Mutations in a minibinder designed against ribosomal protein bS20

The starting design was an 88-residue minibinder modelled against small ribosomal subunit protein bS20 from the Patescibacteria group.

Target sequence: MPITKSAKKALRQNKRRRQRNLRQLNAMREIIKKIRKLVDENKKAAEGEPRQGREEALKLLPQAYKVIDKTAKIGVIKRNNAARKKSRLTKLISRGSSETAPKQS

Starting binder sequence: DDDYEYYIKKLLSEIPESAYVLVYDENGNLIEKIEGEEFDDPEDLAEYLINLVPPEDGNYYVYIKDSKGNEYYLKMYFKDGVLYVERQ

Computed backbone of the complex, before any changes:
Amino acid sequence: MPITKSAKKALRQNKRRRQRNLRQLNAMREIIKKIRKLVDENKKAAEGEPRQGREEALKLLPQAYKVIDKTAKIGVIKRNNAARKKSRLTKLISRGSSETAPKQS
Amino acid sequence: DDDYEYYIKKLLSEIPESAYVLVYDENGNLIEKIEGEEFDDPEDLAEYLINLVPPEDGNYYVYIKDSKGNEYYLKMYFKDGVLYVERQ
Repeated sequence: MPITKSAKKALRQNKRRRQRNLRQLNAMREIIKKIRKLVDENKKAAEGEPRQGREEALKLLPQAYKVIDKTAKIGVIKRNNAARKKSRLTKLISRGSSETAPKQS
Repeated sequence: DDDYEYYIKKLLSEIPESAYVLVYDENGNLIEKIEGEEFDDPEDLAEYLINLVPPEDGNYYVYIKDSKGNEYYLKMYFKDGVLYVERQ
């Protein structure tokens, strides 16, 4: 299936700008992955083990926000995408810390 | 108008989650390897692939294996300034 409009946009971008965009996307991907991995390890650490993953993920959250906002600022992702990513990260860390909050009526 | 972004997002939204992604040029050179579930949104994968494929004419092959073991093969290329994405 041909995709015409975005191809014209990509044709006008120089190689250096695309490489910058990729570096920024990679930076965003890596910090989100690191946080997600830390939260996942915290859940697996479960009963009787230290829960260091949540604390480390919280320490990374400001940096993740900065990277995500930068990615939107340079136009690689849309502003609502960036807002969604920040919200999801915050919820992810909160859920990792609230393993004791089963929903009761 | 974002017709191009819509089609790529729709195509990639059929891939529930990625275990890893490999991108090859037409000479068989590995251009990129992405491991784990690094994309939490098909839009992000689409944006990544859009920026990865150069505007010069040429074929790029994308292999995706999700966490369930399903395999997806995509062919991406520019032709006369138009980006084409085809599921193999």

The binder's second helix lay along a largely helical, basic surface, with its Tyr48 against target Leu22 and Leu25 and its Asn51 hydrogen-bonded to target Arg18 and Asn21. Binder Glu38, Asp40, Asp41 and Asp44 formed salt bridges with target lysines and arginines. All structures and binding outcomes here were computed, and none was measured. Each mutant was compared with the template, the best design up to that point. Mutated residues are always the binder's.

1. Valine 53 to arginine, in a loop, with tyrosine 84 to arginine, in strand 5, ranked worse. Val53 had only grazed target Arg18, and Tyr84 had no lasting contact. The mutant could not be placed reliably; added positive charge may have suited this basic surface poorly.

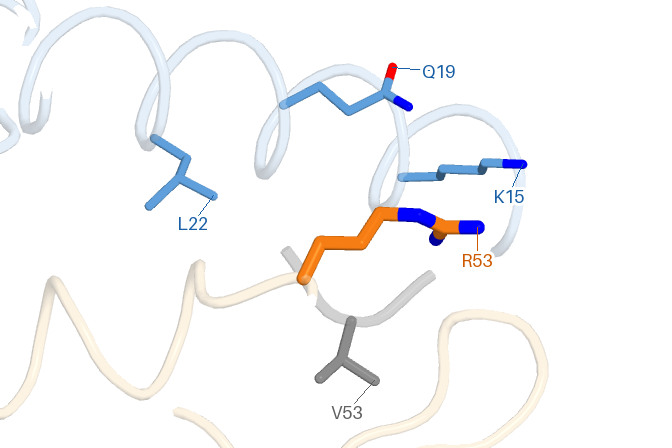
Valine 53 to arginine near target Lys15, Gln19 and Leu22, with the old side chain gray, the new one orange and target residues blue. Dashes in these pictures mark polar contacts in a single prediction; the discussion ignores those that don't recur across predictions.

2. Glutamate 32 to aspartate and isoleucine 34 to valine, both in strand 2, were predicted to be neutral together. Asp32 gained a salt bridge with target Arg29, while the smaller Val34 gave up most of the packing against it. Binder Tyr48 and Asn51 also lost contacts, so gains and losses may have cancelled. The template was kept.

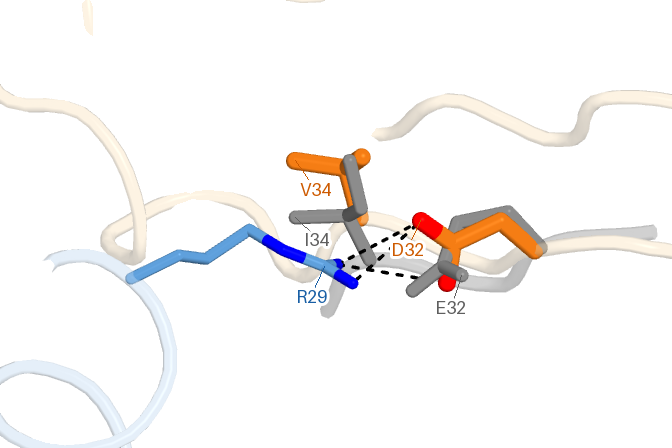
Glutamate 32 to aspartate and isoleucine 34 to valine beside target Arg29, with the old binder laid onto the new pose.

3. Lysine 9 to glutamate, in helix 1, and glutamate 47 to glutamine, in helix 2, raised computed binding. Lys9 had sat near the like charge of target Lys78, and Glu9 turned this into a salt bridge. Gln47 packed on target Val76, which the charged glutamate had only brushed, and binder Glu43 gained packing on target Ile77. Either mutation could have helped, and both entered the template.

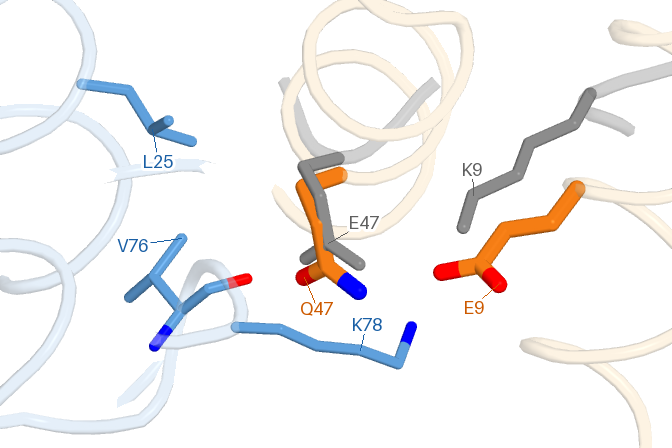
Lysine 9 to glutamate and glutamate 47 to glutamine, with target Leu25, Val76 and Lys78.

4. Glutamate 32 to aspartate, in strand 2, with glutamate 43 to methionine and asparagine 51 to aspartate, in helix 2, ranked far worse. No dependable pose emerged. In the template, Glu32 had paired with target Arg29, Glu43 had hydrogen-bonded to target Asn81 and the Lys78 backbone, and Asn51 had bonded to target Arg18 and Asn21. Methionine lacks the polar group of Glu43, and an aspartate side chain cannot donate hydrogen bonds, so either helix mutation could have been responsible.

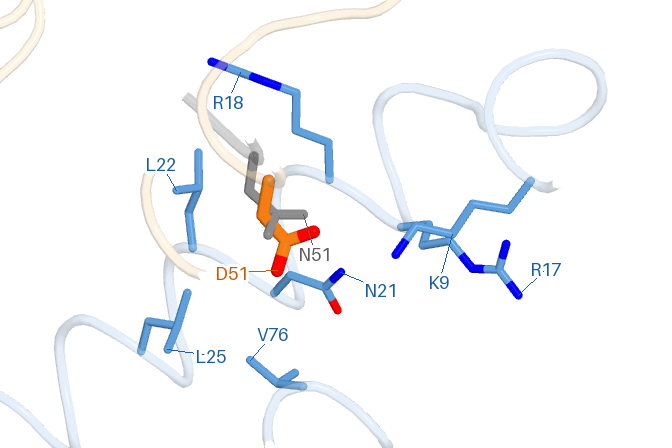
Asparagine 51 to aspartate, with target residues including Arg18, Asn21 and Leu22.

5. Glutamate 37 to phenylalanine, in strand 2, with proline 54 to glutamate and aspartate 57 to glutamate, in a loop, was predicted to stabilize the complex. The pose shifted, and Glu54 formed a salt bridge with target Arg18, which the proline had scarcely reached, and packed on target Lys15. Position 37 lost a backbone hydrogen bond to target Arg36, and neither Phe37 nor Glu57 held a consistent contact. The new charge pair was a plausible but unisolated cause. All three mutations were carried forward.

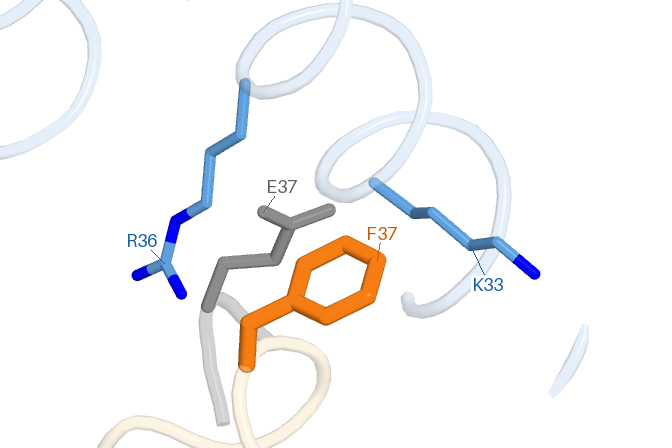
Glutamate 37 to phenylalanine near target Lys33 and Arg36.

6. Tyrosine 4 to aspartate and glutamate 9 to proline, both in helix 1, lowered computed binding. Asp4 came only marginally into contact with target Lys78, while Pro9 abolished the salt bridge to it. In the shifted pose, binder Glu43 also lost its own bridge to Lys78 and its packing on target Ile77. Proline may additionally have distorted the helix.

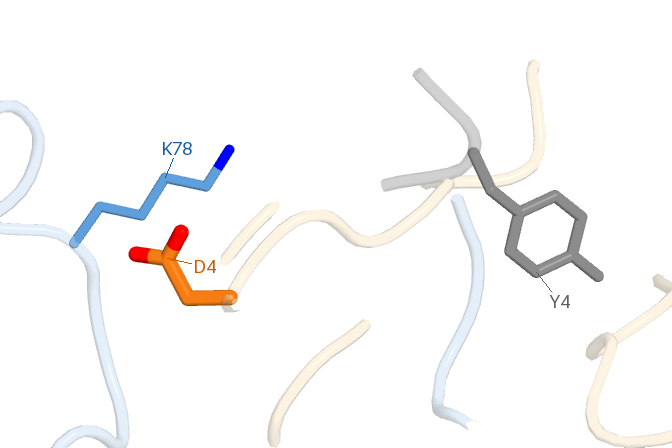
Tyrosine 4 to aspartate near target Lys78, with the old binder laid onto the new pose.

7. Glutamate 17 to lysine in a loop, glutamate 38 to proline in strand 2 and tyrosine 48 to methionine in helix 2 were predicted to be strongly deleterious. Tyr48 had covered target Leu22, Leu25 and Asn26 and hydrogen-bonded to Asn26, whereas Met48 retained only Leu25. The pose moved, and binder Asp40, Asp41 and Glu43 lost contacts. Positions 17 and 38 stayed peripheral, pointing to the missing ring, although the loss of acidic charge may also have mattered.

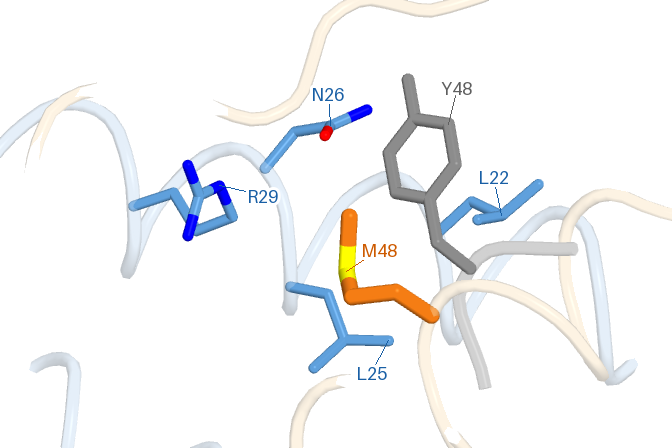
Tyrosine 48 to methionine, with target Leu22, Leu25, Asn26 and Arg29.

8. Glutamate 38 to histidine in strand 2, aspartate 41 to asparagine in a loop and tyrosine 84 to phenylalanine in strand 5 sent computed binding sharply down. The mutant's position was uncertain. Of the original residues, only Asp41 had been firmly engaged, packing on target Asn81 and pairing with target Arg84. Neutral asparagine cannot form that salt bridge, a likely contributor to the decline.

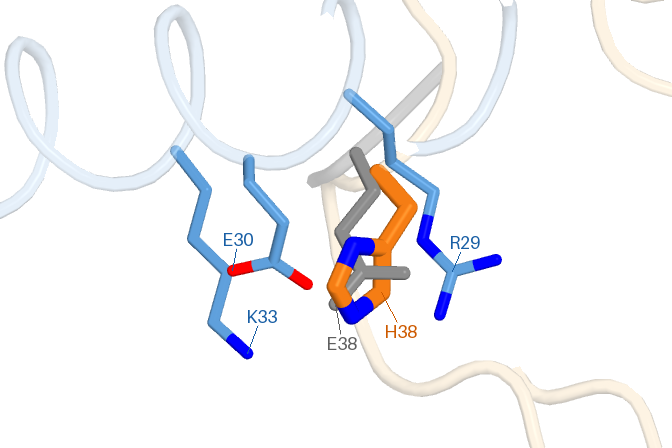
Glutamate 38 to histidine near target Arg29, Glu30 and Lys33, with the mutant laid onto the template's pose.

9. Tyrosine 4 to aspartate in helix 1, glutamate 54 to tyrosine in a loop and valine 85 to tryptophan in strand 5 ranked much worse. No reliable arrangement was found. Tyr54 removed the charge that had paired with target Arg18. Tyr4 and Val85 had made no persistent target contact, but replacing them could have disturbed the binder's own fold.

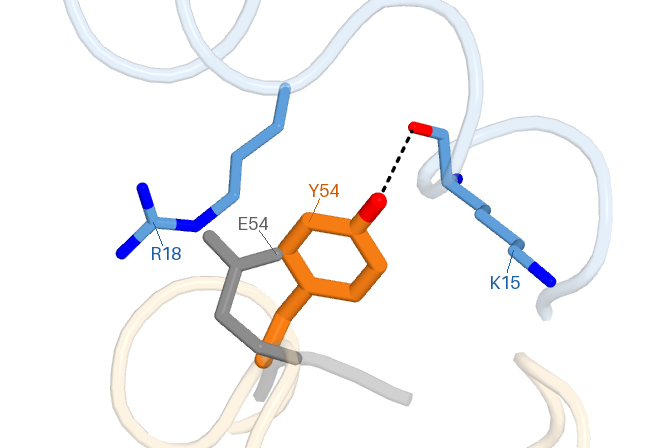
Glutamate 54 to tyrosine beside target Lys15 and Arg18.

10. Asparagine 51 to aspartate in helix 2, glutamate 56 to methionine in a loop and phenylalanine 78 to valine in strand 4 were predicted to destabilize the complex greatly. Asn51 had nestled among target Arg18, Asn21 and Leu22, Phe78 had rested on target Leu11, and Glu56 had no regular partner. As in mutant 4, a design carrying Asp51 had no trustworthy pose, suggesting that this site preferred a neutral amide despite the nearby arginine. Shrinking Phe78 was another possible cause.

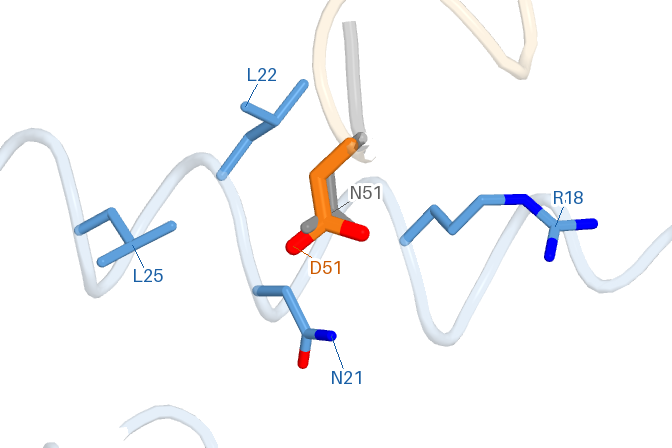
Asparagine 51 to aspartate among target Arg18, Asn21, Leu22 and Leu25.

11. Aspartate 44 to glutamate and isoleucine 50 to methionine, in helix 2, with glutamate 86 to valine, in strand 5, ranked worse. The longer Glu44 kept the salt bridge with target Lys85 and reached target Met28, but lost the hydrogen bond to target Asn81, suggesting that length mattered as well as charge. Binder Glu9 also parted from target Lys78. Contacts at positions 50 and 86 remained faint or absent.

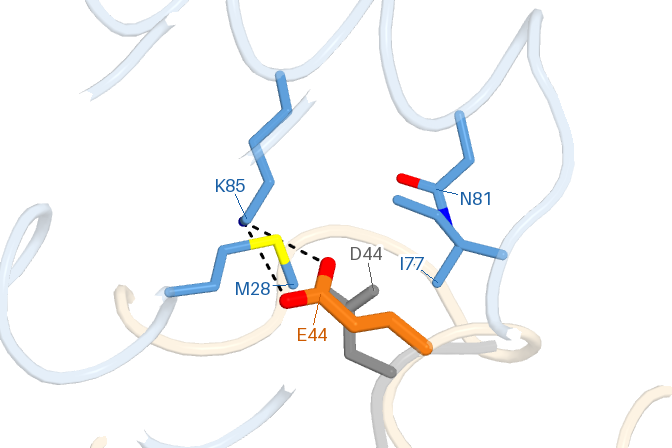
Aspartate 44 to glutamate, with target Met28, Ile77, Asn81 and Lys85.

12. Tyrosine 4 to lysine, in helix 1, and leucine 83 to glutamate, in strand 5, left computed binding essentially unchanged. Neither original residue had engaged the target steadily. In a shifted pose, Lys4 and Glu83 merely skimmed target Ile3 and Lys8, respectively, consistent with peripheral positions. Neither was retained.

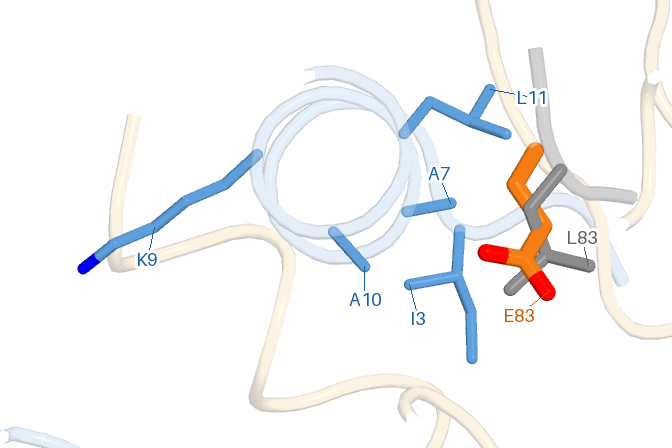
Leucine 83 to glutamate near target Ile3, Ala7, Lys9, Ala10 and Leu11.

13. Asparagine 51 to phenylalanine, in helix 2, with leucine 83 to glutamine and arginine 87 to tyrosine, in strand 5, was predicted to be highly deleterious. Phe51 packed widely, reaching target Val76, but lost the hydrogen bond to target Asn21. Binder Gln47 lost Val76, Leu52 lost target Leu22 and Glu9 lost target Lys78, so the ring may have crowded out its neighbours. Gln83 and Tyr87 gained only glancing contacts near the target's N-terminus.

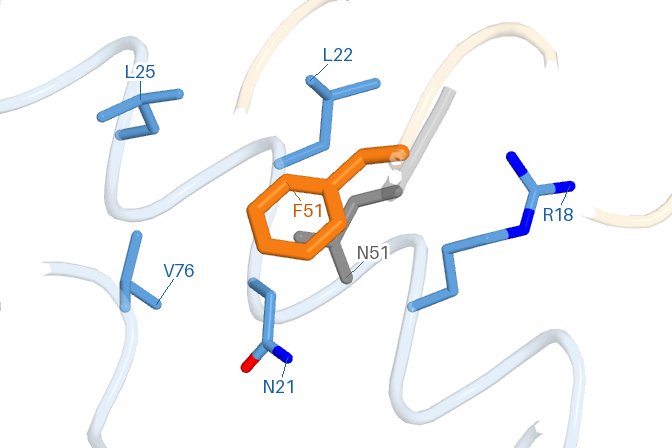
Asparagine 51 to phenylalanine, with target Arg18, Asn21, Leu22, Leu25 and Val76.

14. Aspartate 3 to tyrosine, in helix 1, ranked about the same. The ring packed on target Ile3, where the aspartate had no stable contact, and a shift in pose brought binder Pro55 onto target Leu11. This extra packing gave no clear predicted benefit, and the template stayed as it was.

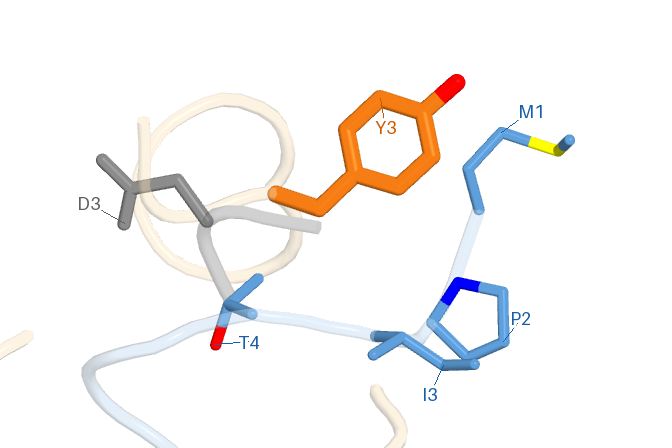
Aspartate 3 to tyrosine beside target Met1, Pro2, Ile3 and Thr4.

15. Leucine 83 to lysine, in strand 5, was predicted to be beneficial. Neither side chain held a contact with the target, so the effect appeared indirect. The pose shifted: binder Asn51 regained its backbone hydrogen bond to target Arg18, and binder Glu57 formed a salt bridge with that arginine as Pro55 left it. The contacts did not explain why lysine caused this. The mutant became the template.

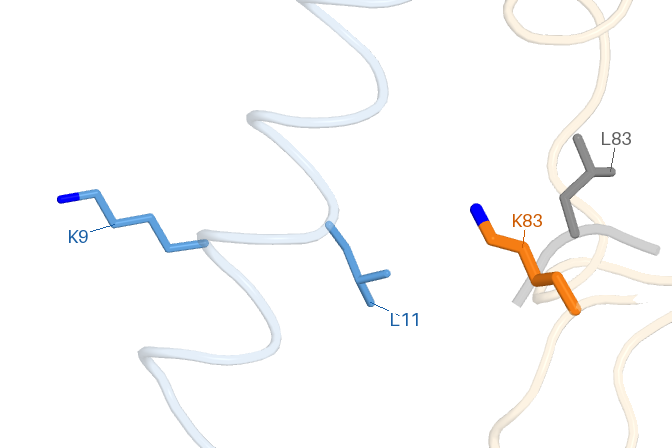
Leucine 83 to lysine near target Lys9 and Leu11.

16. With aspartate 44 to methionine, in helix 2, computed binding went down. Met44 packed on target Met28 and Lys85 but lost both the hydrogen bond to target Asn81 and the salt bridge with Lys85. Binder Asp41 took over these interactions, evidently without compensating. Like mutant 11, this suggested that a short carboxylate fitted best, and here the mutation acted alone.

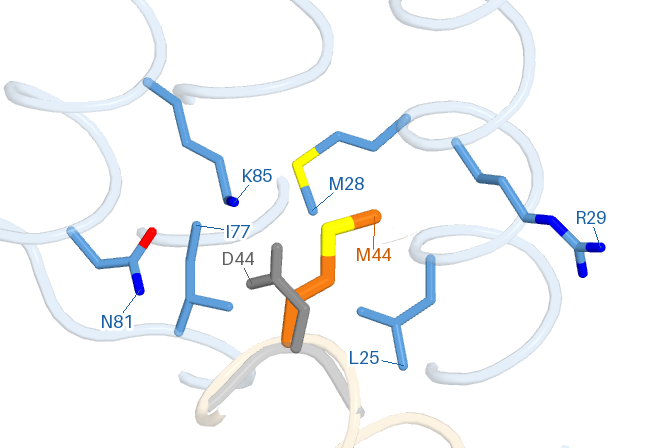
Aspartate 44 to methionine, with target residues including Met28, Asn81 and Lys85.

17. Aspartate 3 to tyrosine in helix 1, glutamate 32 to alanine in strand 2 and glutamate 54 to proline in a loop ranked worse. Positions 3 and 32 had no sustained target contact before or after. Pro54 packed on target Arg18, which Glu54 had only lightly touched in this template, and binder Glu56 paired with it, but binder Asn51 lost its backbone hydrogen bond there. That loss, or the removal of three negative charges, may have accounted for the result.

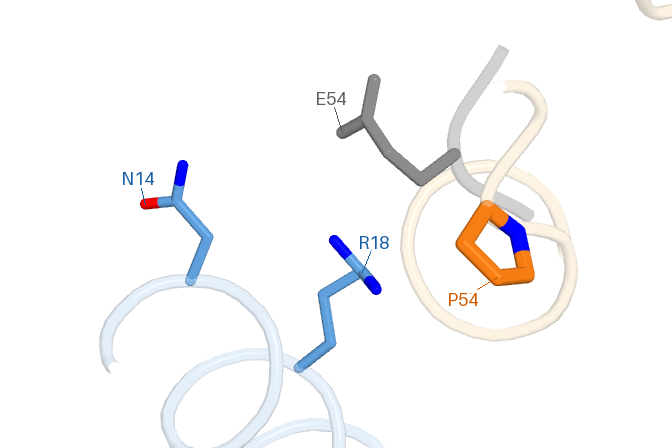
Glutamate 54 to proline beside target Asn14 and Arg18.

Mutant 15 was the best design overall and ranked far better than the start, with a confidently predicted interface. It carried Glu9, Phe37, Gln47, Glu54, Glu57 and Lys83.

Final binder sequence: DDDYEYYIEKLLSEIPESAYVLVYDENGNLIEKIEGFEFDDPEDLAQYLINLVEPEEGNYYVYIKDSKGNEYYLKMYFKDGVKYVERQ

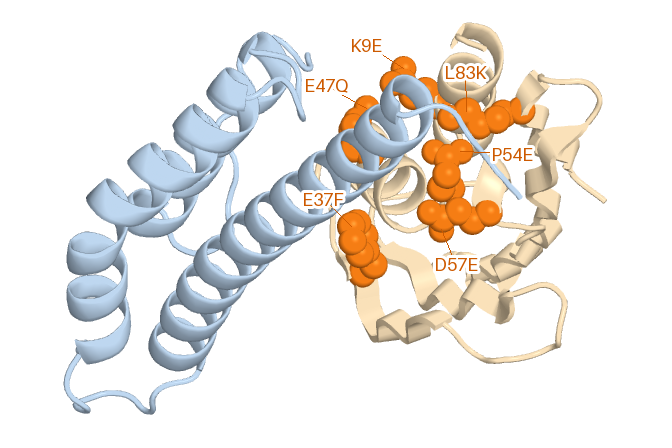
The final complex, with the target pale blue, the binder pale orange and side chains that differ from the start as orange spheres.

The predictions favored an acidic binder face with closely fitted polar side chains. Binder Asp40, Asp41 and Asp44 met target Arg36, Arg84 and Lys85, with the short Asp44 also bonding to target Asn81, while binder Glu43 engaged target Ile77, Lys78 and Asn81. Alongside them, the models favored a neutral Gln47 on target Val76, an aromatic Tyr48 over target Leu22 and Leu25, a small Asn51 amide between target Arg18 and Asn21, and loop glutamates near Arg18. Binder Phe37 added packing on target Arg29. Most of these preferences were inferred from combined mutations.

The predictions disfavored placing lysine opposite target Lys78, lengthening or neutralizing binder Asp44, removing the charge of Asp41 or Glu43, losing the Tyr48 ring, and making position 51 charged or bulky. Extra hydrophobic contact did not make up for lost polar interactions at positions 44 and 51.